# Nanobody variants against a Pedobacter glyoxalase-family protein

Our target is a glyoxalase/fosfomycin resistance/dioxygenase domain-containing protein from Pedobacter: MNNYKDQHTTLPYLMLENAIEFIEFAKIVFNAETKSLNIASDNRTVLSAEIKVGHSMLLLSEAADKYGKAVGNFFIYVGDADETFQRAIFHGSFVVTEVADMDYGRCGGIQDPFGNTWWLTSTT

Our starting binder is a nanobody: QLQLVESGGGLVQAGGSMRLSCAASGTVDDYEMGWHRQAPGKQRELVAKIKGGSTYYDDSVKGRFTISRDNTKNTVYLQMNSLKVEDTAVYYCAAAPLTDPKDLYWGQGTQVTVSS

A model of the two together, with the target as the first chain:
């Protein structure tokens, strides 16, 4: 059996305020899957988590006072940029760039409630 | 599947009030319900949401707008007070099922025009 963890040399690592809520956001908007989740005894603070978004893995934890936030700026290929954009907005995202036709597909940008920027692209 | 129909829009003077309604073809308690708006030349933006007993409001409308629902009528309302010209937009009702929030249903929209 192939241990695919050996195929990921570099992974994005996010340190987010309200990381538990970010995981739910990613599941809803991007169809993310939680692969591991380590929560503190308060049943809220994410000590570590691994989520799969499409074919990619993200690592994340709750932001600590000393180290602060570390957010992402992502390009993401989605099935339908218009649908994903509207889902993101419904679930609290802000518009960065309206969805429009580009040479490489339909593209738009949102900033999620956690400070990450997502550049959505769908082809065809 | 879920059908949403907005009503109650129209022309109103600045400082006035208006109440929007969103009639749903299903049980509104099974959904997170929201109001969005789209001003000319802009994308839709979230205005208010209601989920169970919790509500959310955009800062631009906090204290002026109130979202509510009537489960016996399967209707969600947006009470808009102290209206400003900047509130001019097409207002859309939206719903996401609590059990599968990836799905998102939209109404056709109702125009609200606030004149000075």
């Amino acid at each position: 059996m192939n241990n695919y963890k050996d195929q990921h040399t570099t992974l994005p690592y996010l340190m987010l305020e309200n990381a538990i809520e970010f995981i739910e956001f990613a599941k809803i908007v991007f169809n993310a899957e939680t692969k591991s989740l380590n929560i503190a005894s308060d049943n809220r603070t994410v000590l570590s988590a691994e989520i799969k978004v499409g074919h990619s893995m993200l690592l994340l934890s709750e932001a600590a006072d000393k180290y602060g936030k570390a957010v992402g700026n992502f390009f993401i290929y989605v099935g339908d940029a218009d649908e994903t954009f509207q889902r993101a907005i419904f679930h609290g995202s802000f518009v960065v760039t309206e969805v429009a036709d580009m040479d490489y597909g339909r593209c738009g940008g949102i900033q999620d409630p956690f400070g990450n920027t997502w550049w959505l692209t769908s082809t065809t | 599947q879920l059908q949403l129909v907005e009503s109650g829009g129209g022309l109103v003077q600045a400082g006035g009030s208006m109440r929007l309604s969103c009639a749903a073809s299903g049980t509104v308690d099974d959904y997170e319900m929201g109001w969005h708006r789209q001003a000319p030349g802009k994308q839709r933006e979230l205005v208010a949401k209601i989920k169970g007993g919790s509500t959310y409001y955009d800062d631009s409308v906090k204290g002026r707008f109130t979202i509510s629902r009537d489960n016996t009528k399967n209707t969600v309302y947006l009470q808009m007070n102290s209206l400003k010209v900047e509130d001019t937009a097409v207002y859309y009702c939206a719903a996401a099922p609590l059990t599968d929030p990836k799905d998102l249903y939209w109404g056709q929209g109702t125009q609200v025009t606030v004149s000075s």

Structures and binding effects alike are evaluated by a computer model, not measured. Numbering runs sequentially along each chain and follows no antibody scheme.

Let's begin with the site, which centers on a target helix bearing Glu83, Gln86, Arg87, Phe90 and His91. Ile28 lies on another helix, and Phe94 and Val95 on a strand. The nanobody approaches with its three binding loops, CDR1, CDR2 and CDR3, and part of its framework. Each mutant is made from the best design so far, the incumbent, and compared with it.

## 1. E32F and K102S

We start with E32F in CDR1 and K102S in CDR3, and predicted affinity rises. Binder Glu32 rests against target Phe90 alone, whereas Phe32 also reaches Ile28 and His91, a patch that plausibly suits an aromatic ring. Binder Lys102 touches target Ile28 and hydrogen-bonds to Asn31, while Ser102 instead makes a backbone hydrogen bond with Glu83.

The whole nanobody shifts, too. Its framework His36 and Gln43 gain hydrogen bonds to the target backbone at Phe90 and Val95, respectively, and its Lys49 loses one at Phe90. This comparison cannot divide the credit, and both substitutions go forward.

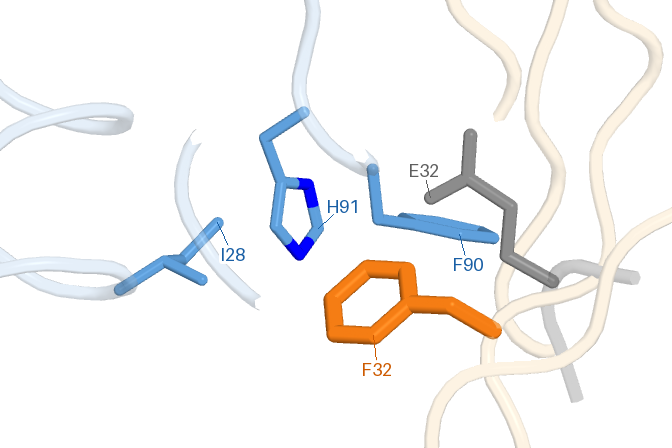
E32F, with the old side chain in gray, the new one in orange, and target Ile28, Phe90 and His91 in blue. Each close-up shows one of several predicted models, with close polar atoms joined by dashes; only those that persist from model to model count as bonds in the text.

## 2. S102K

Now S102K puts the CDR3 lysine back, and predicted affinity falls sharply. The backbone hydrogen bond between binder Ser102 and target Glu83 gives way to simple packing. Lysine forms no salt bridge with that glutamate, so the loop, as it stands, may accommodate the long side chain poorly. We keep Ser102.

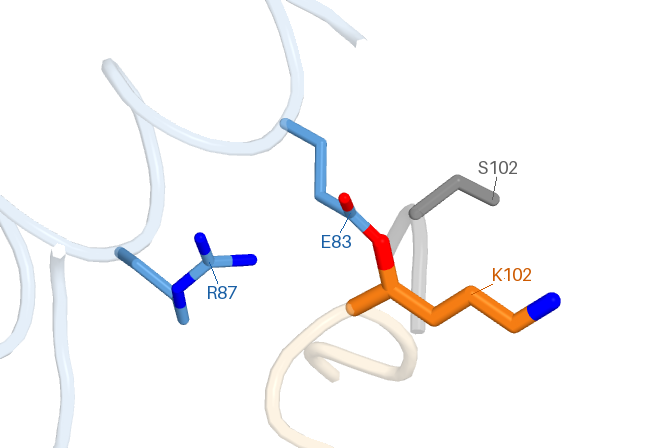
S102K beside target Glu83 and Arg87.

## 3. A96G and D100N

With A96G and D100N, both in CDR3, the mutant ranks far lower. In the incumbent, Ala96 sits against target Phe90, while Asp100 only grazes target Glu83 and Arg87. The model cannot place the mutant reliably, so we have no new contacts to read. Glycine removes a methyl group and may loosen the loop, but either substitution could be responsible.

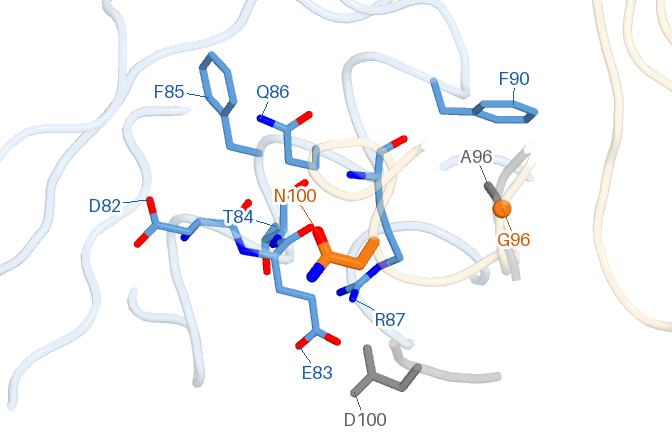
A96G and D100N laid onto the incumbent's pose, near target residues including Glu83, Arg87 and Phe90.

## 4. A96T and S102R

The CDR3 pair A96T and S102R is strongly disfavored by the calculation, and no dependable binding geometry emerges. Branched threonine might crowd target Phe90 where alanine fits, and arginine might disturb the serine's backbone bond to target Glu83. Both explanations are guesses, and the incumbent stays.

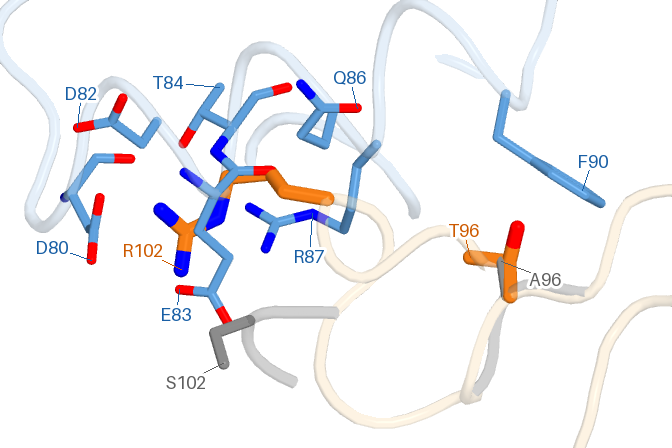
A96T and S102R overlaid on the incumbent's pose, with target Glu83, Arg87 and Phe90 among their neighbors.

## 5. F32S and M33N

In CDR1 we have F32S with M33N, and computed binding goes down. Binder Phe32 covers target Ile28, Phe90 and His91, but Ser32 merely brushes Phe90. Binder position 33 hardly meets Phe90 before or after. The pose also moves, breaking the bonds from framework His36 and Gln43 to target Phe90 and Val95, with Gln43 turning to target Val99. Losing the ring is a likely cause, though it isn't isolated.

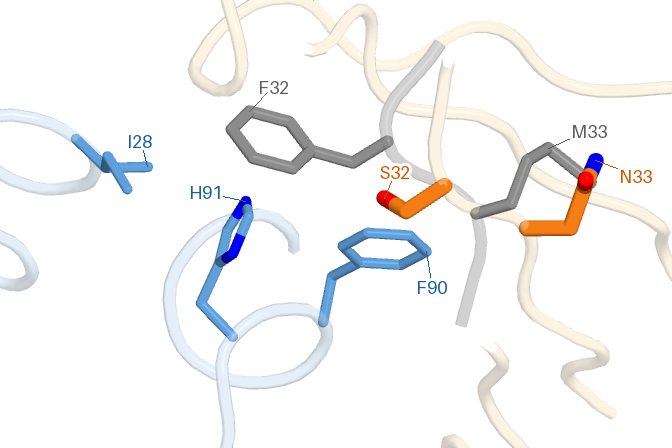
F32S and M33N facing target Ile28, Phe90 and His91.

## 6. F32S and A96P

Combine F32S with A96P in CDR3, and predicted affinity is much lower. Both original residues lean on target Phe90, and without them the nanobody's placement is uncertain. Serine offers little nonpolar surface and proline restricts the backbone, so either could spoil the fit around that ring.

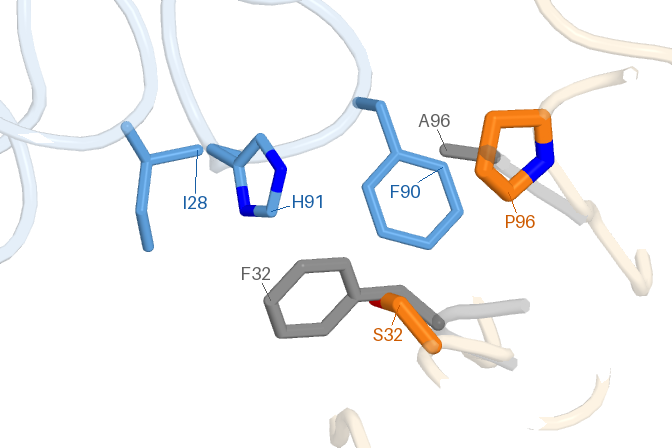
F32S and A96P superimposed on the incumbent's pose, by target Ile28, Phe90 and His91.

## 7. K49L

K49L changes CDR2 alone, and computed binding goes down steeply. The incumbent's Lys49 lies against target His91 and hydrogen-bonds to it. Leucine is shorter, uncharged and unable to make a side-chain hydrogen bond. That may explain the loss, although the mutant gives us no trustworthy pose to check.

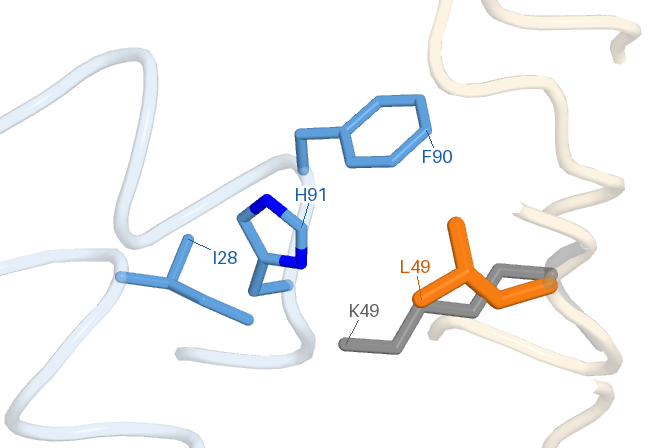
K49L placed on the incumbent's pose, alongside target Ile28, Phe90 and His91.

## 8. K49W

At the same position, K49W also ranks far lower. Its pose is unresolved, so we can't say what replaces the lysine's contact with target His91. Since neither an aliphatic nor an aromatic replacement serves, we can infer a preference for lysine's flexible, positively charged side chain. Lys49 remains.

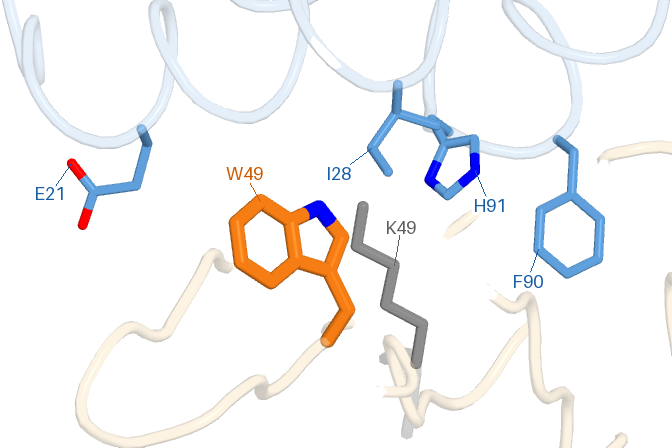
K49W with target Glu21, Ile28, Phe90 and His91.

## 9. F32I and P101G

Next come F32I in CDR1 and P101G in CDR3, and predicted affinity falls a long way. The model finds no convincing arrangement for this complex. Isoleucine may fail to span target Ile28, Phe90 and His91 as phenylalanine does. Binder Pro101 only skims target Glu83 and Arg87, but glycine there could make the loop more mobile.

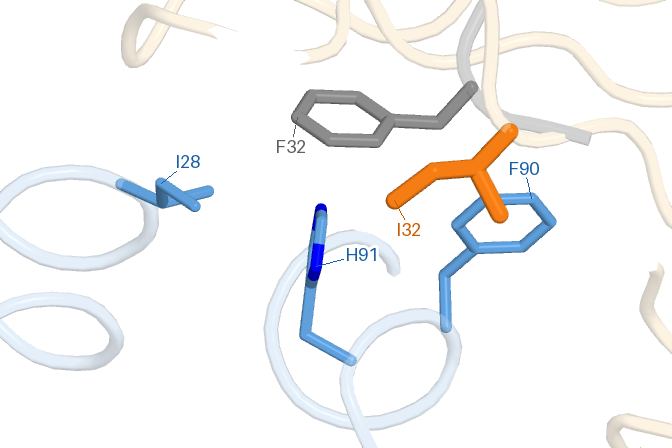
F32I next to target Ile28, Phe90 and His91.

## 10. P101T and S102K

With P101T and S102K side by side in CDR3, predicted affinity is higher. The contacts don't explain why: the proline's faint touch on target Glu83 and Arg87 disappears, as does the serine's backbone bond to Glu83, and neither new residue holds a consistent contact.

Remember that S102K alone ranks far lower. The two mutants differ only at binder position 101, so threonine makes the difference when Lys102 is present, perhaps by letting the loop take a shape that proline forbids. This mutant becomes the incumbent.

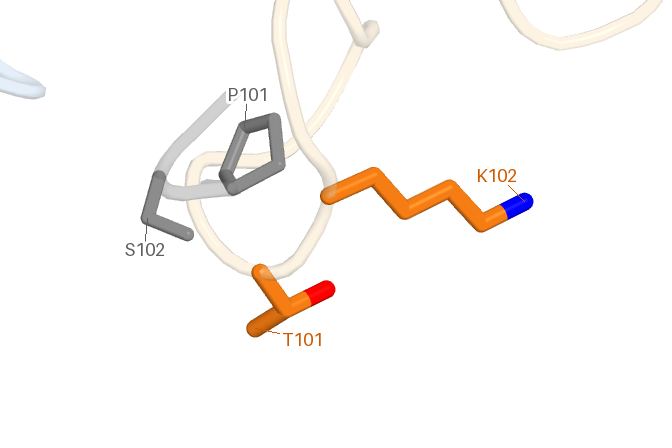
P101T and S102K, with the old binder laid onto the new pose and no target residue near enough to draw.

## 11. L104F

Further along CDR3, L104F is favored by the calculation. Binder Leu104 contacts target Gln86, Arg87 and Phe90, while Phe104 lies against Glu83, Gln86 and Arg87. These three are polar, but their side chains have hydrocarbon stems, and a broad ring probably covers them better. Here a single substitution earns the credit, and we carry it forward.

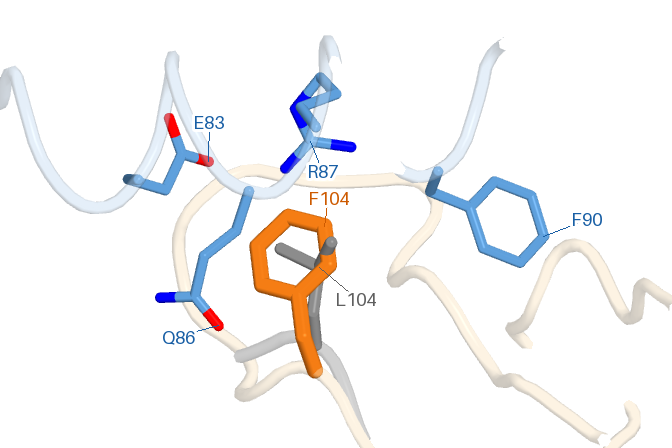
L104F against target Glu83, Gln86, Arg87 and Phe90.

## 12. K49E and Y56L

Back in CDR2, K49E with Y56L ranks much lower. The contacts offer little explanation. Binder Glu49 keeps the lysine's packing against target Phe90 and its hydrogen bond to His91, and binder position 56 still only grazes target Glu21. Binder Lys102 even gains a salt bridge to target Asp80. Reversing a charge in the vicinity of Glu21 may be costly, but so may losing the tyrosine.

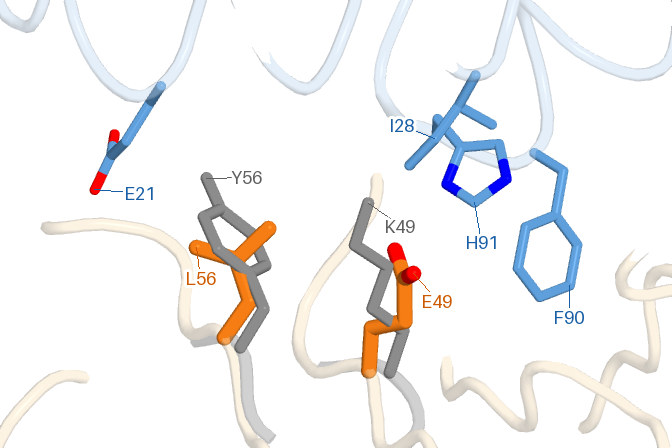
K49E and Y56L near target Glu21, Ile28, Phe90 and His91.

## 13. F32I and F104L

F32I in CDR1 and F104L in CDR3 replace two rings, and predicted affinity falls steeply. Binder Ile32 retains target Phe90 but loses Ile28 and His91. Binder Leu104 meets target Gln86 and Phe90, giving up Glu83 and Arg87. Elsewhere, binder Pro97 loses its backbone bond to Arg87. Hydrophobic character alone seems insufficient, and the reach of the rings probably matters.

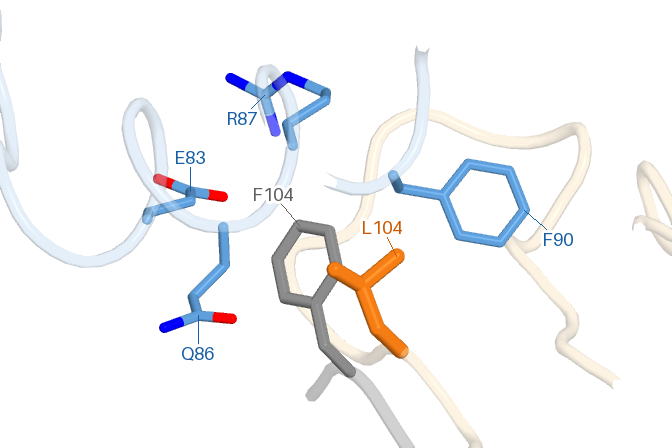
F104L with target Glu83, Gln86, Arg87 and Phe90.

## 14. T99D and F104L

When F104L comes with T99D, also in CDR3, predicted affinity is lower. Binder position 99 keeps its backbone hydrogen bond to target Arg87, while Leu104 holds target Gln86 and Arg87 but loses Glu83. That agrees with the earlier preference for phenylalanine, though the aspartate's own effect is unknown. The incumbent stands.

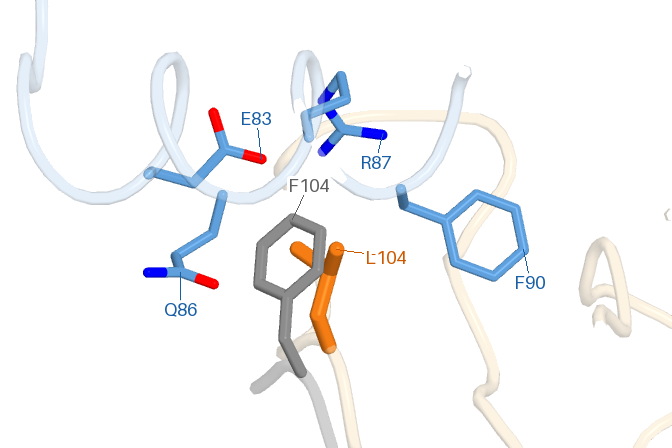
F104L beside target Glu83, Gln86, Arg87 and Phe90.

## 15. M33K and D100Y

M33K in CDR1 with D100Y in CDR3 is disfavored by the calculation. Binder Asp100 sits near the like charge of target Glu83. Tyr100 removes that pairing, packs against target Ile28, Asn31, Glu83 and Arg87, and hydrogen-bonds to the backbone of Lys27, Ile28 and Asn31. Binder Lys102 adds a salt bridge to target Asp80.

These gains don't account for the result. Binder position 33 scarcely reaches target Phe90 either way, so lysine there might unsettle the nanobody itself, but we cannot separate the two substitutions.

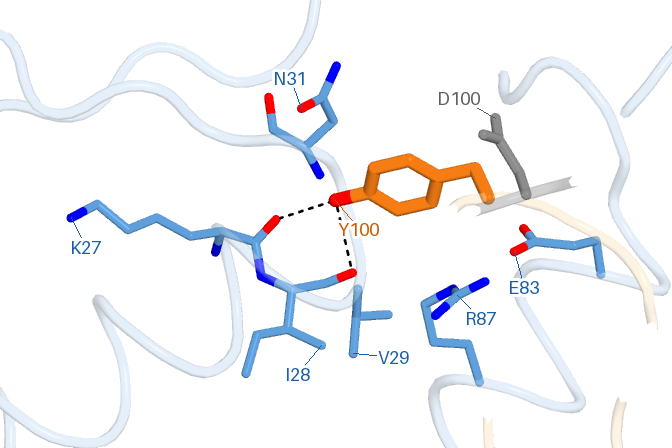
D100Y among target Lys27, Ile28, Val29, Asn31, Glu83 and Arg87.

## 16. F32S and F104N

With F32S in CDR1 and F104N in CDR3, computed binding goes down sharply, and the model settles on no reliable pose. One lost ring covers target Ile28, Phe90 and His91 in the incumbent, and the other covers Glu83, Gln86 and Arg87. Small polar side chains presumably cannot replace that much surface.

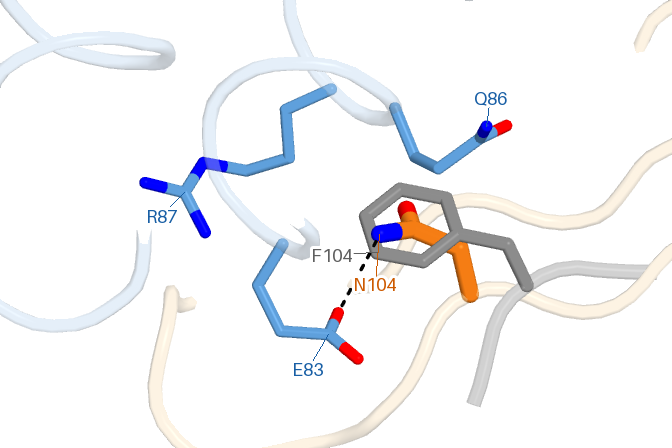
F104N by target Glu83, Gln86 and Arg87.

## What this target wants

The best design overall is mutant 11, whose predicted affinity is far higher than the start's and whose interface is modelled with confidence. It carries E32F, P101T and L104F, with position 102 back at lysine: QLQLVESGGGLVQAGGSMRLSCAASGTVDDYFMGWHRQAPGKQRELVAKIKGGSTYYDDSVKGRFTISRDNTKNTVYLQMNSLKVEDTAVYYCAAAPLTDTKDFYWGQGTQVTVSS

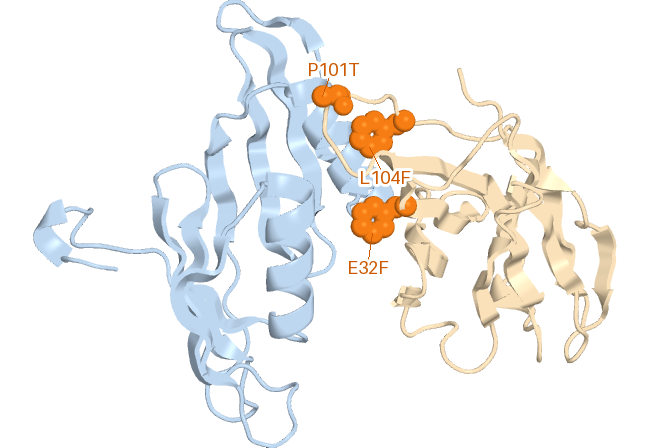
The whole final complex, with the target pale blue, the binder pale orange, and side chains that differ from the start as orange spheres.

The predictions favor a binder that surrounds target Phe90, here with Phe32, His36, Lys49, Ala94 and Ala96. They favor aromatic rings at binder positions 32 and 104, and lysine at 49 to meet target His91. Backbone hydrogen bonds link binder Pro97 and Thr99 to target Arg87, while framework Gln43, Glu45 and Leu46 extend the interface over target Gly92, Phe94 and Val95. When the binder has Lys102, threonine is favored over proline at 101, even without a steady target contact.

The calculations argue against shrinking the rings or making position 49 hydrophobic. Glutamate at 49 and replacements for Met33 or Ala96 also look risky, although we see them only in paired substitutions. And added contacts alone do not guarantee higher predicted affinity.